Changing a minibinder against a YgaB-like protein

The target was a YgaB-like protein from Heyndrickxia, or possibly one domain of it. Its site lay along helices, where a strip of hydrophobic side chains was bordered by polar and charged ones.

Target sequence: MMEEFNRLVAQQMDTMDRLLFLQSEMERCNEVKSELLKLQEETMAEDILDEIGRMNKELQEIEKVFESQTVELIRVYHSSKICT

The starting minibinder, 94 residues long: GFKETGYKYVDEFAKAKTVEDMRKIADKAVNLLLKAKDPLEAQRILMYLIKKALEKIIAEKDPKKKLEIMELIIEKAYKEGLLIPKTREKLANQ

The predicted pose of the binder on its target:
């Protein structure tokens, strides 16, 4: 009865961990990029910018997964409440 | 400051044992986050609060209490509109 609910909660926890980690990594990379530009290291800053672009794509994918999980979790919550 | 207070509420929420206490702490946290000048930090604090709530749900053995905690998260976090779209928009604009 609660097995599907518990599984979805655990899945969302994992997705949140990935999302929070990636947000932190993107912030760190933006700080590194800004410092490299101050040092006039434009080639290295461009490499970091490429990495930020890849992380932004990954973040968009993770956000879609999180939103889908949230909808499903709310649906299963309502089903669980009715059946209890 | 804002960050310190927000993460203090997350810690207090993690230690709370009754749903009534969880709700009181969540109310204080959401009121603080709605006043945030930095939406990204507000979103992070809210996500950590939700994570603590999900951990409580997994650990709780009483199905009724599990669902009460989930109802709290749905009401205070998922429906408040503080999540994901604001965070992605801000990071993309940095």
């Amino acid at each position: 009865m609660m097995e599907e609910f518990n599984r979805l909660v655990a899945q969302q926890m994992d997705t949140m961990d990935r999302l929070l980690f990636l947000q932190s990594e993107m912030e760190r990379c933006n700080e590194v990029k800004s410092e490299l530009l101050k040092l006039q290291e434009e080639t290295m800053a461009e490499d970091i910018l490429d990495e930020i672009g890849r992380m932004n794509k990954e973040l968009q994918e993770i956000e879609k997964v999180f939103e889908s999980q949230t909808v499903e979790l709310i649906r299963v919550y309502h089903s669980s409440k009715i059946c209890t | 400051g804002f960050k310190e207070t927000g993460y203090k509420y997350v810690d207090e929420f993690a230690k709370a044992k009754t749903v009534e206490d969880m709700r009181k702490i969540a109310d204080k946290a959401v009121n603080l986050l709605l006043k945030a000048k930095d939406p990204l930090e507000a979103q992070r604090i809210l996500m950590y609060l939700i994570k603590k709530a999900l951990e409580k749900i997994i650990a709780e053995k009483d199905p009724k209490k599990k669902l009460e905690i989930m109802e709290l998260i749905i009401e205070k976090a998922y429906k408040e509109g503080l999540l994901i779209p604001k965070t992605r928009e801000k990071l993309a604009n940095q």

The binder met the site with its third and fourth helices. Each trial changed the parent, meaning the best design so far, and changed positions always refer to the binder. Nothing was measured: all structures and effects on binding were predicted by a model.

Trial 1 changed L to K at position 54 and M to Y at position 70. The leucine had touched target V9, Q12 and M13, and the methionine target F5, L73 and Y77. The predicted outcome was a large loss of affinity. Both replacements kept those neighbours and added hydrogen bonds. A charge or a bulky ring may have fitted poorly in these mostly hydrophobic surroundings, but their effects were not separated.

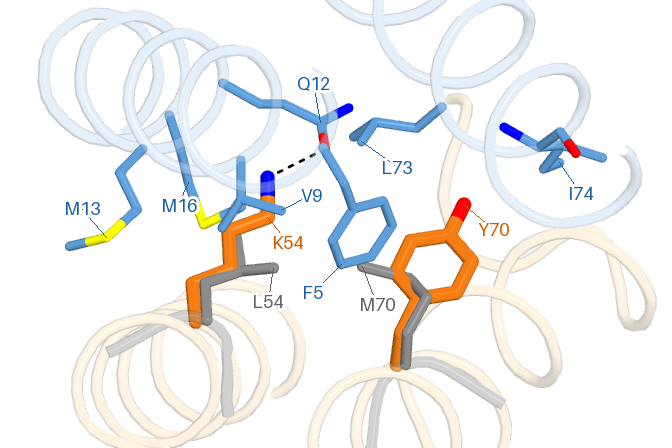
L54K and M70Y, with old side chains gray, new ones orange, and target residues including F5, Q12, M13 and L73 blue. Each close-up shows one of several predicted models, with close polar atoms joined by dashes; the text counts only contacts that most of the models share.

Trial 2 changed G to Q at position 81, which had no lasting contact with the target. As a result, predicted affinity increased, and the change was carried forward. The glutamine found no steady partner either, so contacts did not explain the gain. Replacing a flexible glycine may have stabilized the fourth helix.

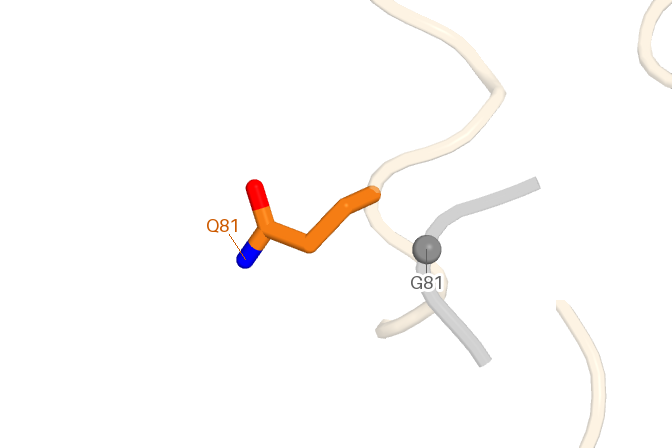
G81Q, with no target residue near enough to draw.

Trial 3 changed M to Q at position 70, Y to K at position 78 and L to M at position 91. The methionine had lain against target F5, L73 and Y77, the tyrosine against Q12, T70 and L73, and the leucine against Q23 and M26. The variant was predicted to be a far worse binder than the parent. It could not be placed reliably on the target, although losing two large, mostly nonpolar side chains was a plausible cause.

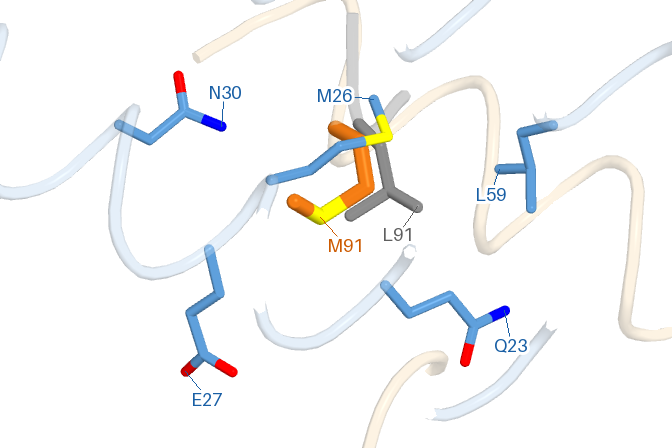
L91M near target Q23, M26 and N30.

Trial 4 changed I to N at position 74, which had touched the target's own I74 and Y77, and Q to K at position 94, which had hydrogen-bonded to target N30 and K33. The prediction was a large loss of affinity. The asparagine lost target Y77 and the lysine lost target N30. A polar amide probably suited the hydrophobic patch poorly, though either change could have contributed.

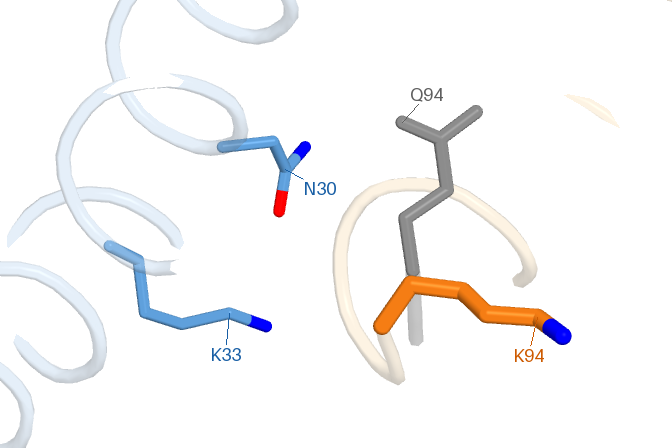
Q94K beside target N30 and K33.

Trial 5 changed E to L at position 71, where the glutamate had rested on target Y77 and formed a salt bridge with target K81. With this change, predicted affinity decreased. Leucine still touched the tyrosine but could not pair with the lysine, which likely accounted for the loss in this pose.

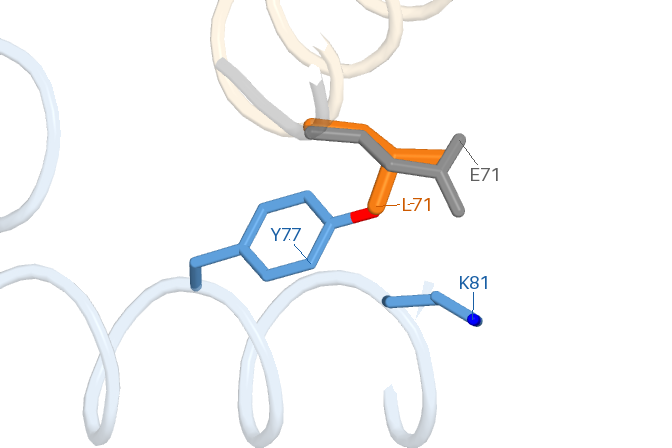
E71L beside target Y77 and K81.

Trial 6 changed I to K at position 84, which had grazed target E67, and Q to H at position 94, next to target N30 and K33. The variant was modelled as about as good a binder as the parent, which was retained. The lysine found no steady partner, while the histidine kept both neighbours without the hydrogen bond to N30. That bond apparently mattered little.

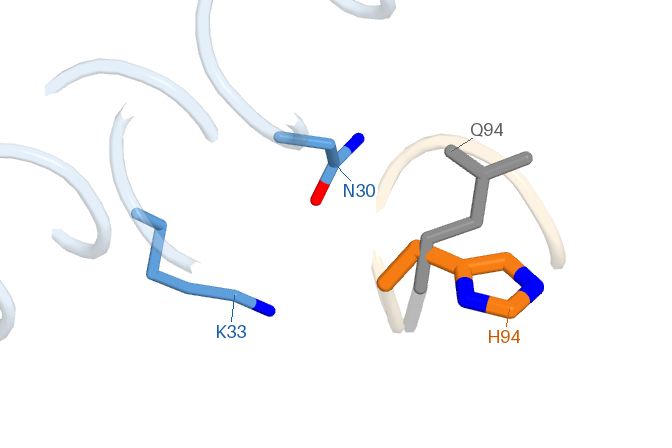
Q94H beside target N30 and K33.

Trial 7 changed R to H at position 88, L to I at position 91 and A to E at position 92. The arginine had formed a salt bridge with target E63, the leucine had touched target Q23, M26 and N30, and the alanine target N56. The predicted outcome was essentially no change in affinity, and the parent stayed. The histidine hydrogen-bonded to E63, but the other two positions largely disengaged. A new salt bridge from binder K86 to target E67 may have compensated.

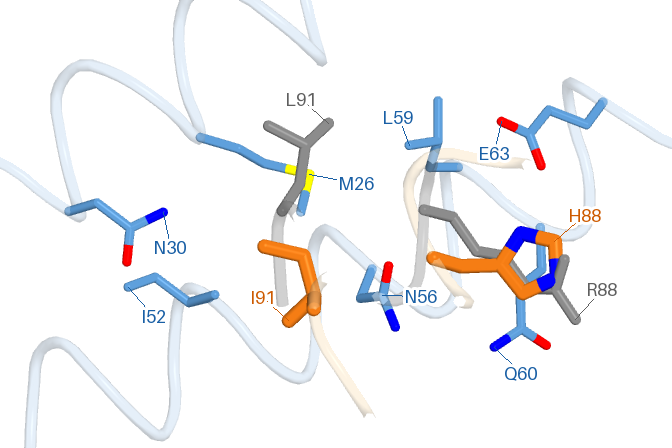
R88H and L91I near target M26, N30, Q60 and E63.

Trial 8 changed M to K at position 47, which had touched target M16, L19, L20 and F66, and I to F at position 58, which had touched target V9, A10 and M13. As a result, computed affinity increased, and both changes entered the parent. The lysine lay along target M16, L20 and Q23, while the phenylalanine kept the isoleucine's neighbours. The ring may have filled its space better, and lysine's long carbon chain may have suited a partly polar border, but neither was tested alone.

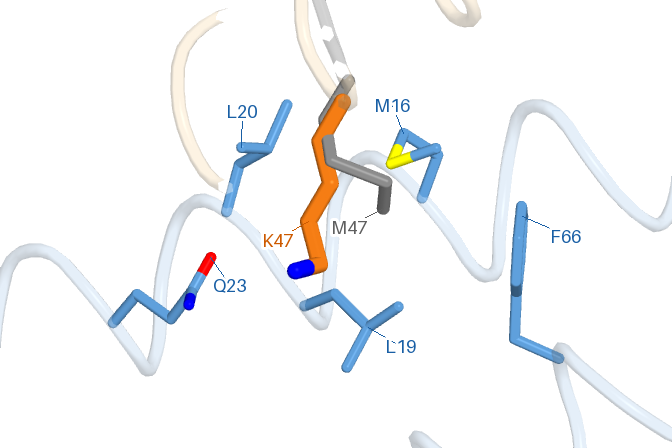
M47K among target M16, L19, L20, Q23 and F66.

Trial 9 changed D to N at position 27, K to E at position 51 and F to I at position 58. The aspartate had no steady target partner, the lysine had paired with target D17, and the phenylalanine had covered target V9, A10 and M13. The variant was expected to bind far worse than the parent. The glutamate touched target M13 with no salt bridge, and the isoleucine only brushed target N6. Charge reversal near D17 and poorer packing were both plausible causes.

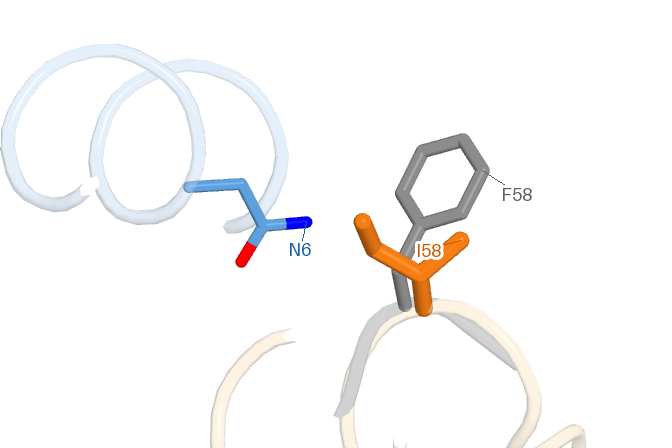
F58I near target N6, with the old binder laid onto the new pose.

Trial 10 changed F to I at position 58, again over target V9, A10 and M13, and K to I at position 76, which had no stable target contact. The predicted outcome was a large loss of affinity. No trustworthy pose emerged. The change shared with trial 9 suggested that the ring mattered in this parent, without proving it.

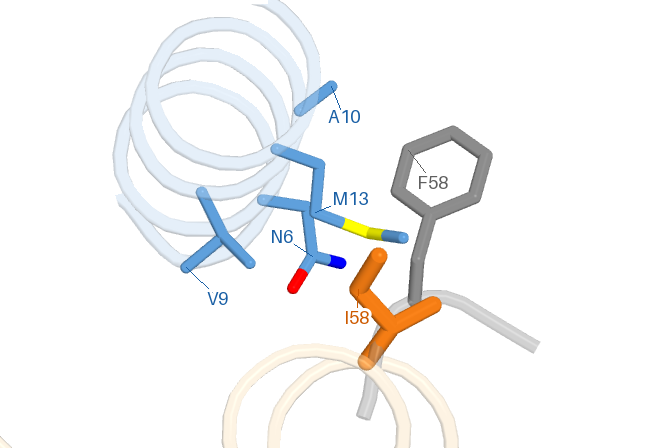
F58I near target N6, V9, A10 and M13.

Trial 11 changed R to Y at position 44, E to Q at position 71 and I to V at position 74. The first two had formed salt bridges with target E27 and K81 respectively, and the third had touched target I74 and Y77. Together, these changes lowered predicted affinity. The tyrosine hydrogen-bonded to target Q23 and E27, and binder K47 paired with target E63. Those gains apparently did not offset losing both original salt bridges and the contact with target I74.

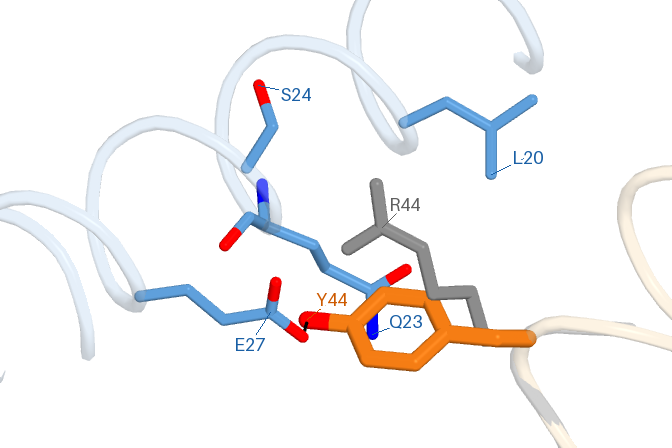
R44Y near target L20, Q23, S24 and E27.

Trial 12 changed only M to Q at position 70, which had nestled against target F5, L73 and Y77. The variant was predicted to be a much weaker binder than the parent. Glutamine kept F5 and Y77 but lost L73, and several contacts from the binder's third helix disappeared. Since the two side chains are similar in size, polarity was the likely problem in this pose.

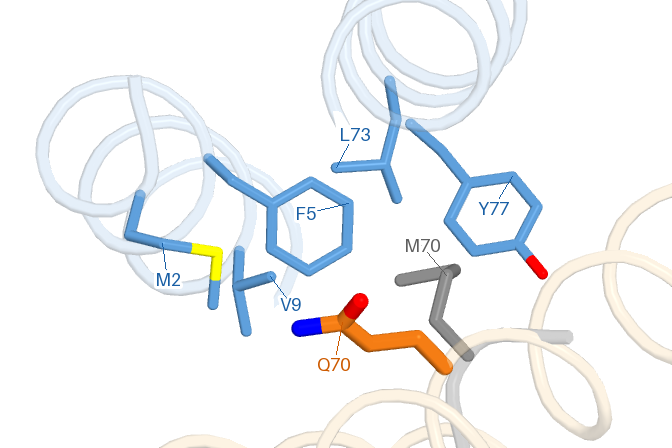
M70Q among target F5, L73 and Y77.

Trial 13 changed E to K at position 71, Y to F at position 78 and E to F at position 80. Binder E71 had paired with target K81, Y78 had hydrogen-bonded to target Q12, and E80 had no steady partner. The predicted outcome was a gain of affinity, and all three changes were kept. The binder shifted, with F80 against target M16 and F66, F78 against target T70 and I74, and K71 against target Y77. New hydrophobic packing plausibly outweighed the lost polar bonds, including binder R44's salt bridge to target E27, although no single change could be credited.

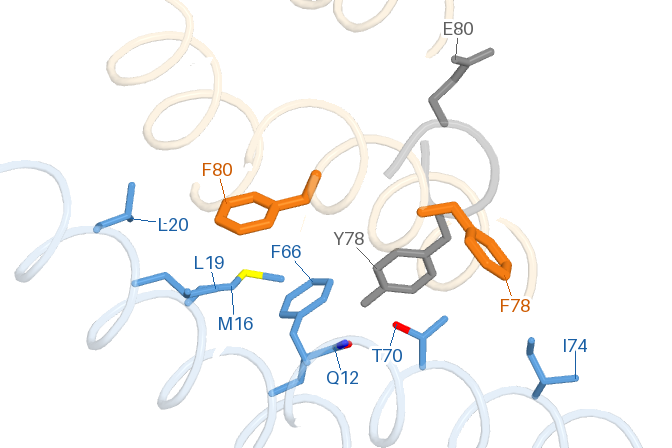
Y78F and E80F near target Q12, M16, F66, T70 and I74.

Trial 14 changed Q to L at position 43, K to E at position 71 and T to W at position 87. The glutamine had touched target L20 and Q23, the lysine target Y77, and the threonine target Q23. Predicted affinity roughly held, and the parent stayed. The tryptophan spread across target Q23, M26, E27 and L59, perhaps balancing the leucine's weakened contacts. The glutamate did not regain target K81, suggesting that its earlier value had depended on the pose.

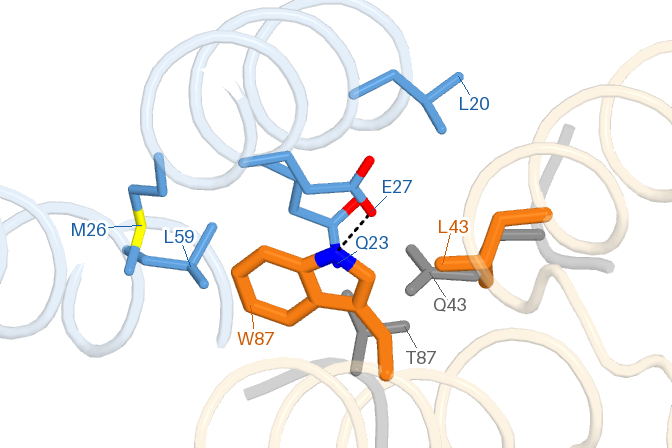
T87W and Q43L near target L20, Q23, M26, E27 and L59.

Trial 15 changed I to V at position 57, F to I at position 58 and M to Q at position 70. The isoleucine had touched target F5, the phenylalanine target N6, and the methionine target M2, F5 and Y77. The variant was predicted to bind about as well as the parent and was not adopted. Positions 57 and 58 only grazed N6, while the glutamine kept the methionine's neighbours. The shift had already taken position 70 off target L73 and position 58 off target V9, A10 and M13, which probably explained this new tolerance.

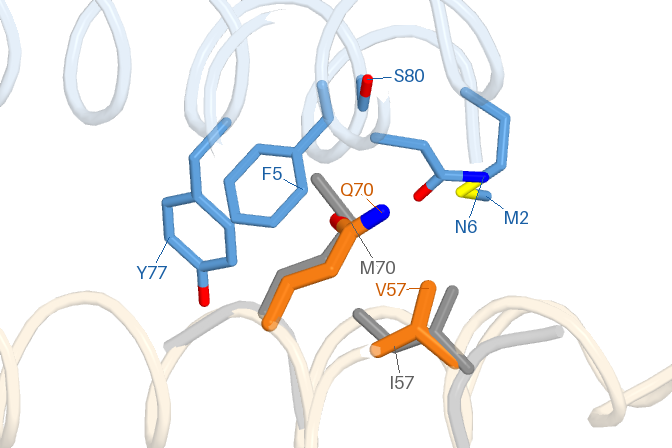
M70Q and I57V near target M2, F5, N6 and Y77.

Trial 16 changed Q to N at position 43, K to M at position 47 and I to L at position 57. The glutamine had touched target L20 and Q23, and the isoleucine target F5. The lysine had lain on target M13 and M16 and formed a salt bridge with target D17. The prediction was a large loss of affinity. The asparagine kept only Q23, the leucine left F5, and the methionine touched target M16 and L20. The missing salt bridge was a likely contributor.

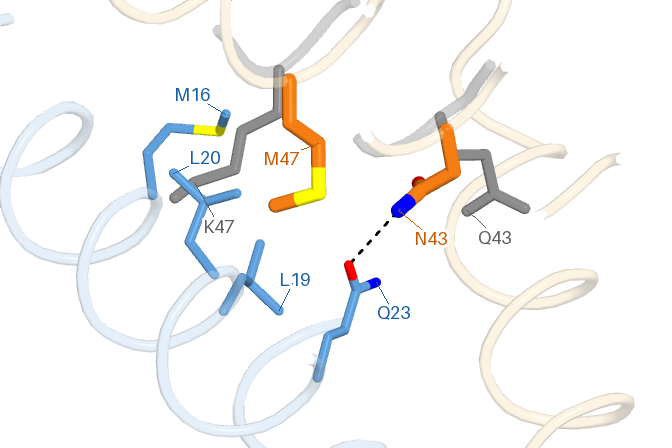
K47M and Q43N near target M16, L19, L20 and Q23, with the old binder laid onto the new pose.

Trial 17 changed only I to V at position 57, beside target F5. Modelled affinity stayed about level, and the parent was retained. The shorter valine left F5 and just reached target N6, so this contact seemed dispensable, or was offset by new ones from binder Q81 and I84.

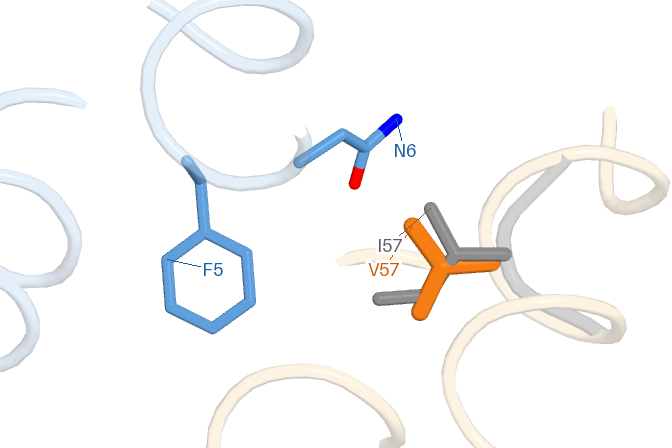
I57V beside target F5 and N6.

Trial 18 changed L to P at position 40, K to M at position 47 and K to R at position 71. Binder L40 had touched target Q23, K47 had paired with target D17, and K71 had rested on target Y77. The variant was predicted to be a far worse binder than the parent. The arginine kept Y77, the proline only skimmed target L20, and the methionine again lacked the salt bridge. This echoed trial 16, although proline could also have disturbed the third helix.

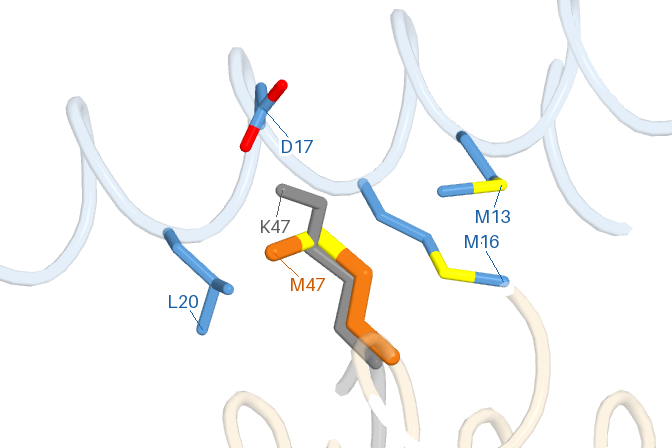
K47M near target M13, M16, D17 and L20.

The best design overall came from trial 13. It carried K47, F58, K71, F78, F80 and Q81 as its changes, had a confidently modelled interface, and was predicted to bind far better than the start.

Final sequence: GFKETGYKYVDEFAKAKTVEDMRKIADKAVNLLLKAKDPLEAQRILKYLIKKALEKIFAEKDPKKKLEIMKLIIEKAFKFQLLIPKTREKLANQ

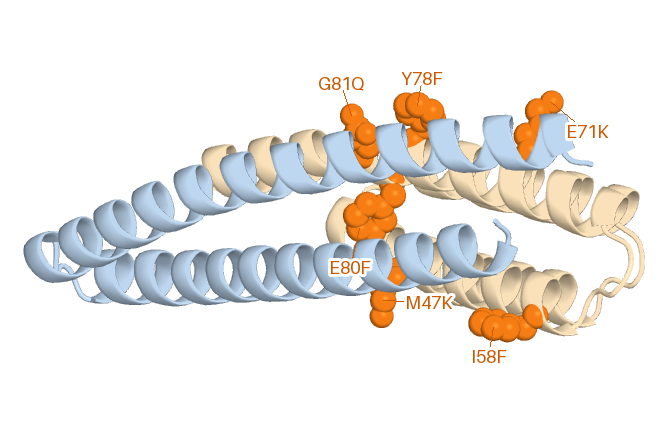
The final complex, with the target pale blue, the binder pale orange and side chains that differ from the start as orange spheres.

The predictions favored a hydrophobic binder face along the target's helices. Binder I50 and L54 covered target M16 and V9, while L67, M70, I73 and I74 covered the patch around target F5 and Y77. Aromatic rings at positions 78 and 80, introduced together, reached target T70, I74, M16 and F66. At the border, the predictions favored lysine at position 47, within reach of target D17, and glutamine over glycine at position 81. Positions 84 to 94 tolerated several combined substitutions.

The changes to avoid, though seen only in combinations, were removing the charge at position 47, reversing it at 51, placing charged or polar side chains at 54, 74 or 78, and putting proline in the third helix. Other preferences depended on the pose. Methionine at 70, glutamate at 71 and probably phenylalanine at 58 were favored while they reached target L73, K81 and the V9 patch respectively, and appeared to matter much less once the binder had shifted.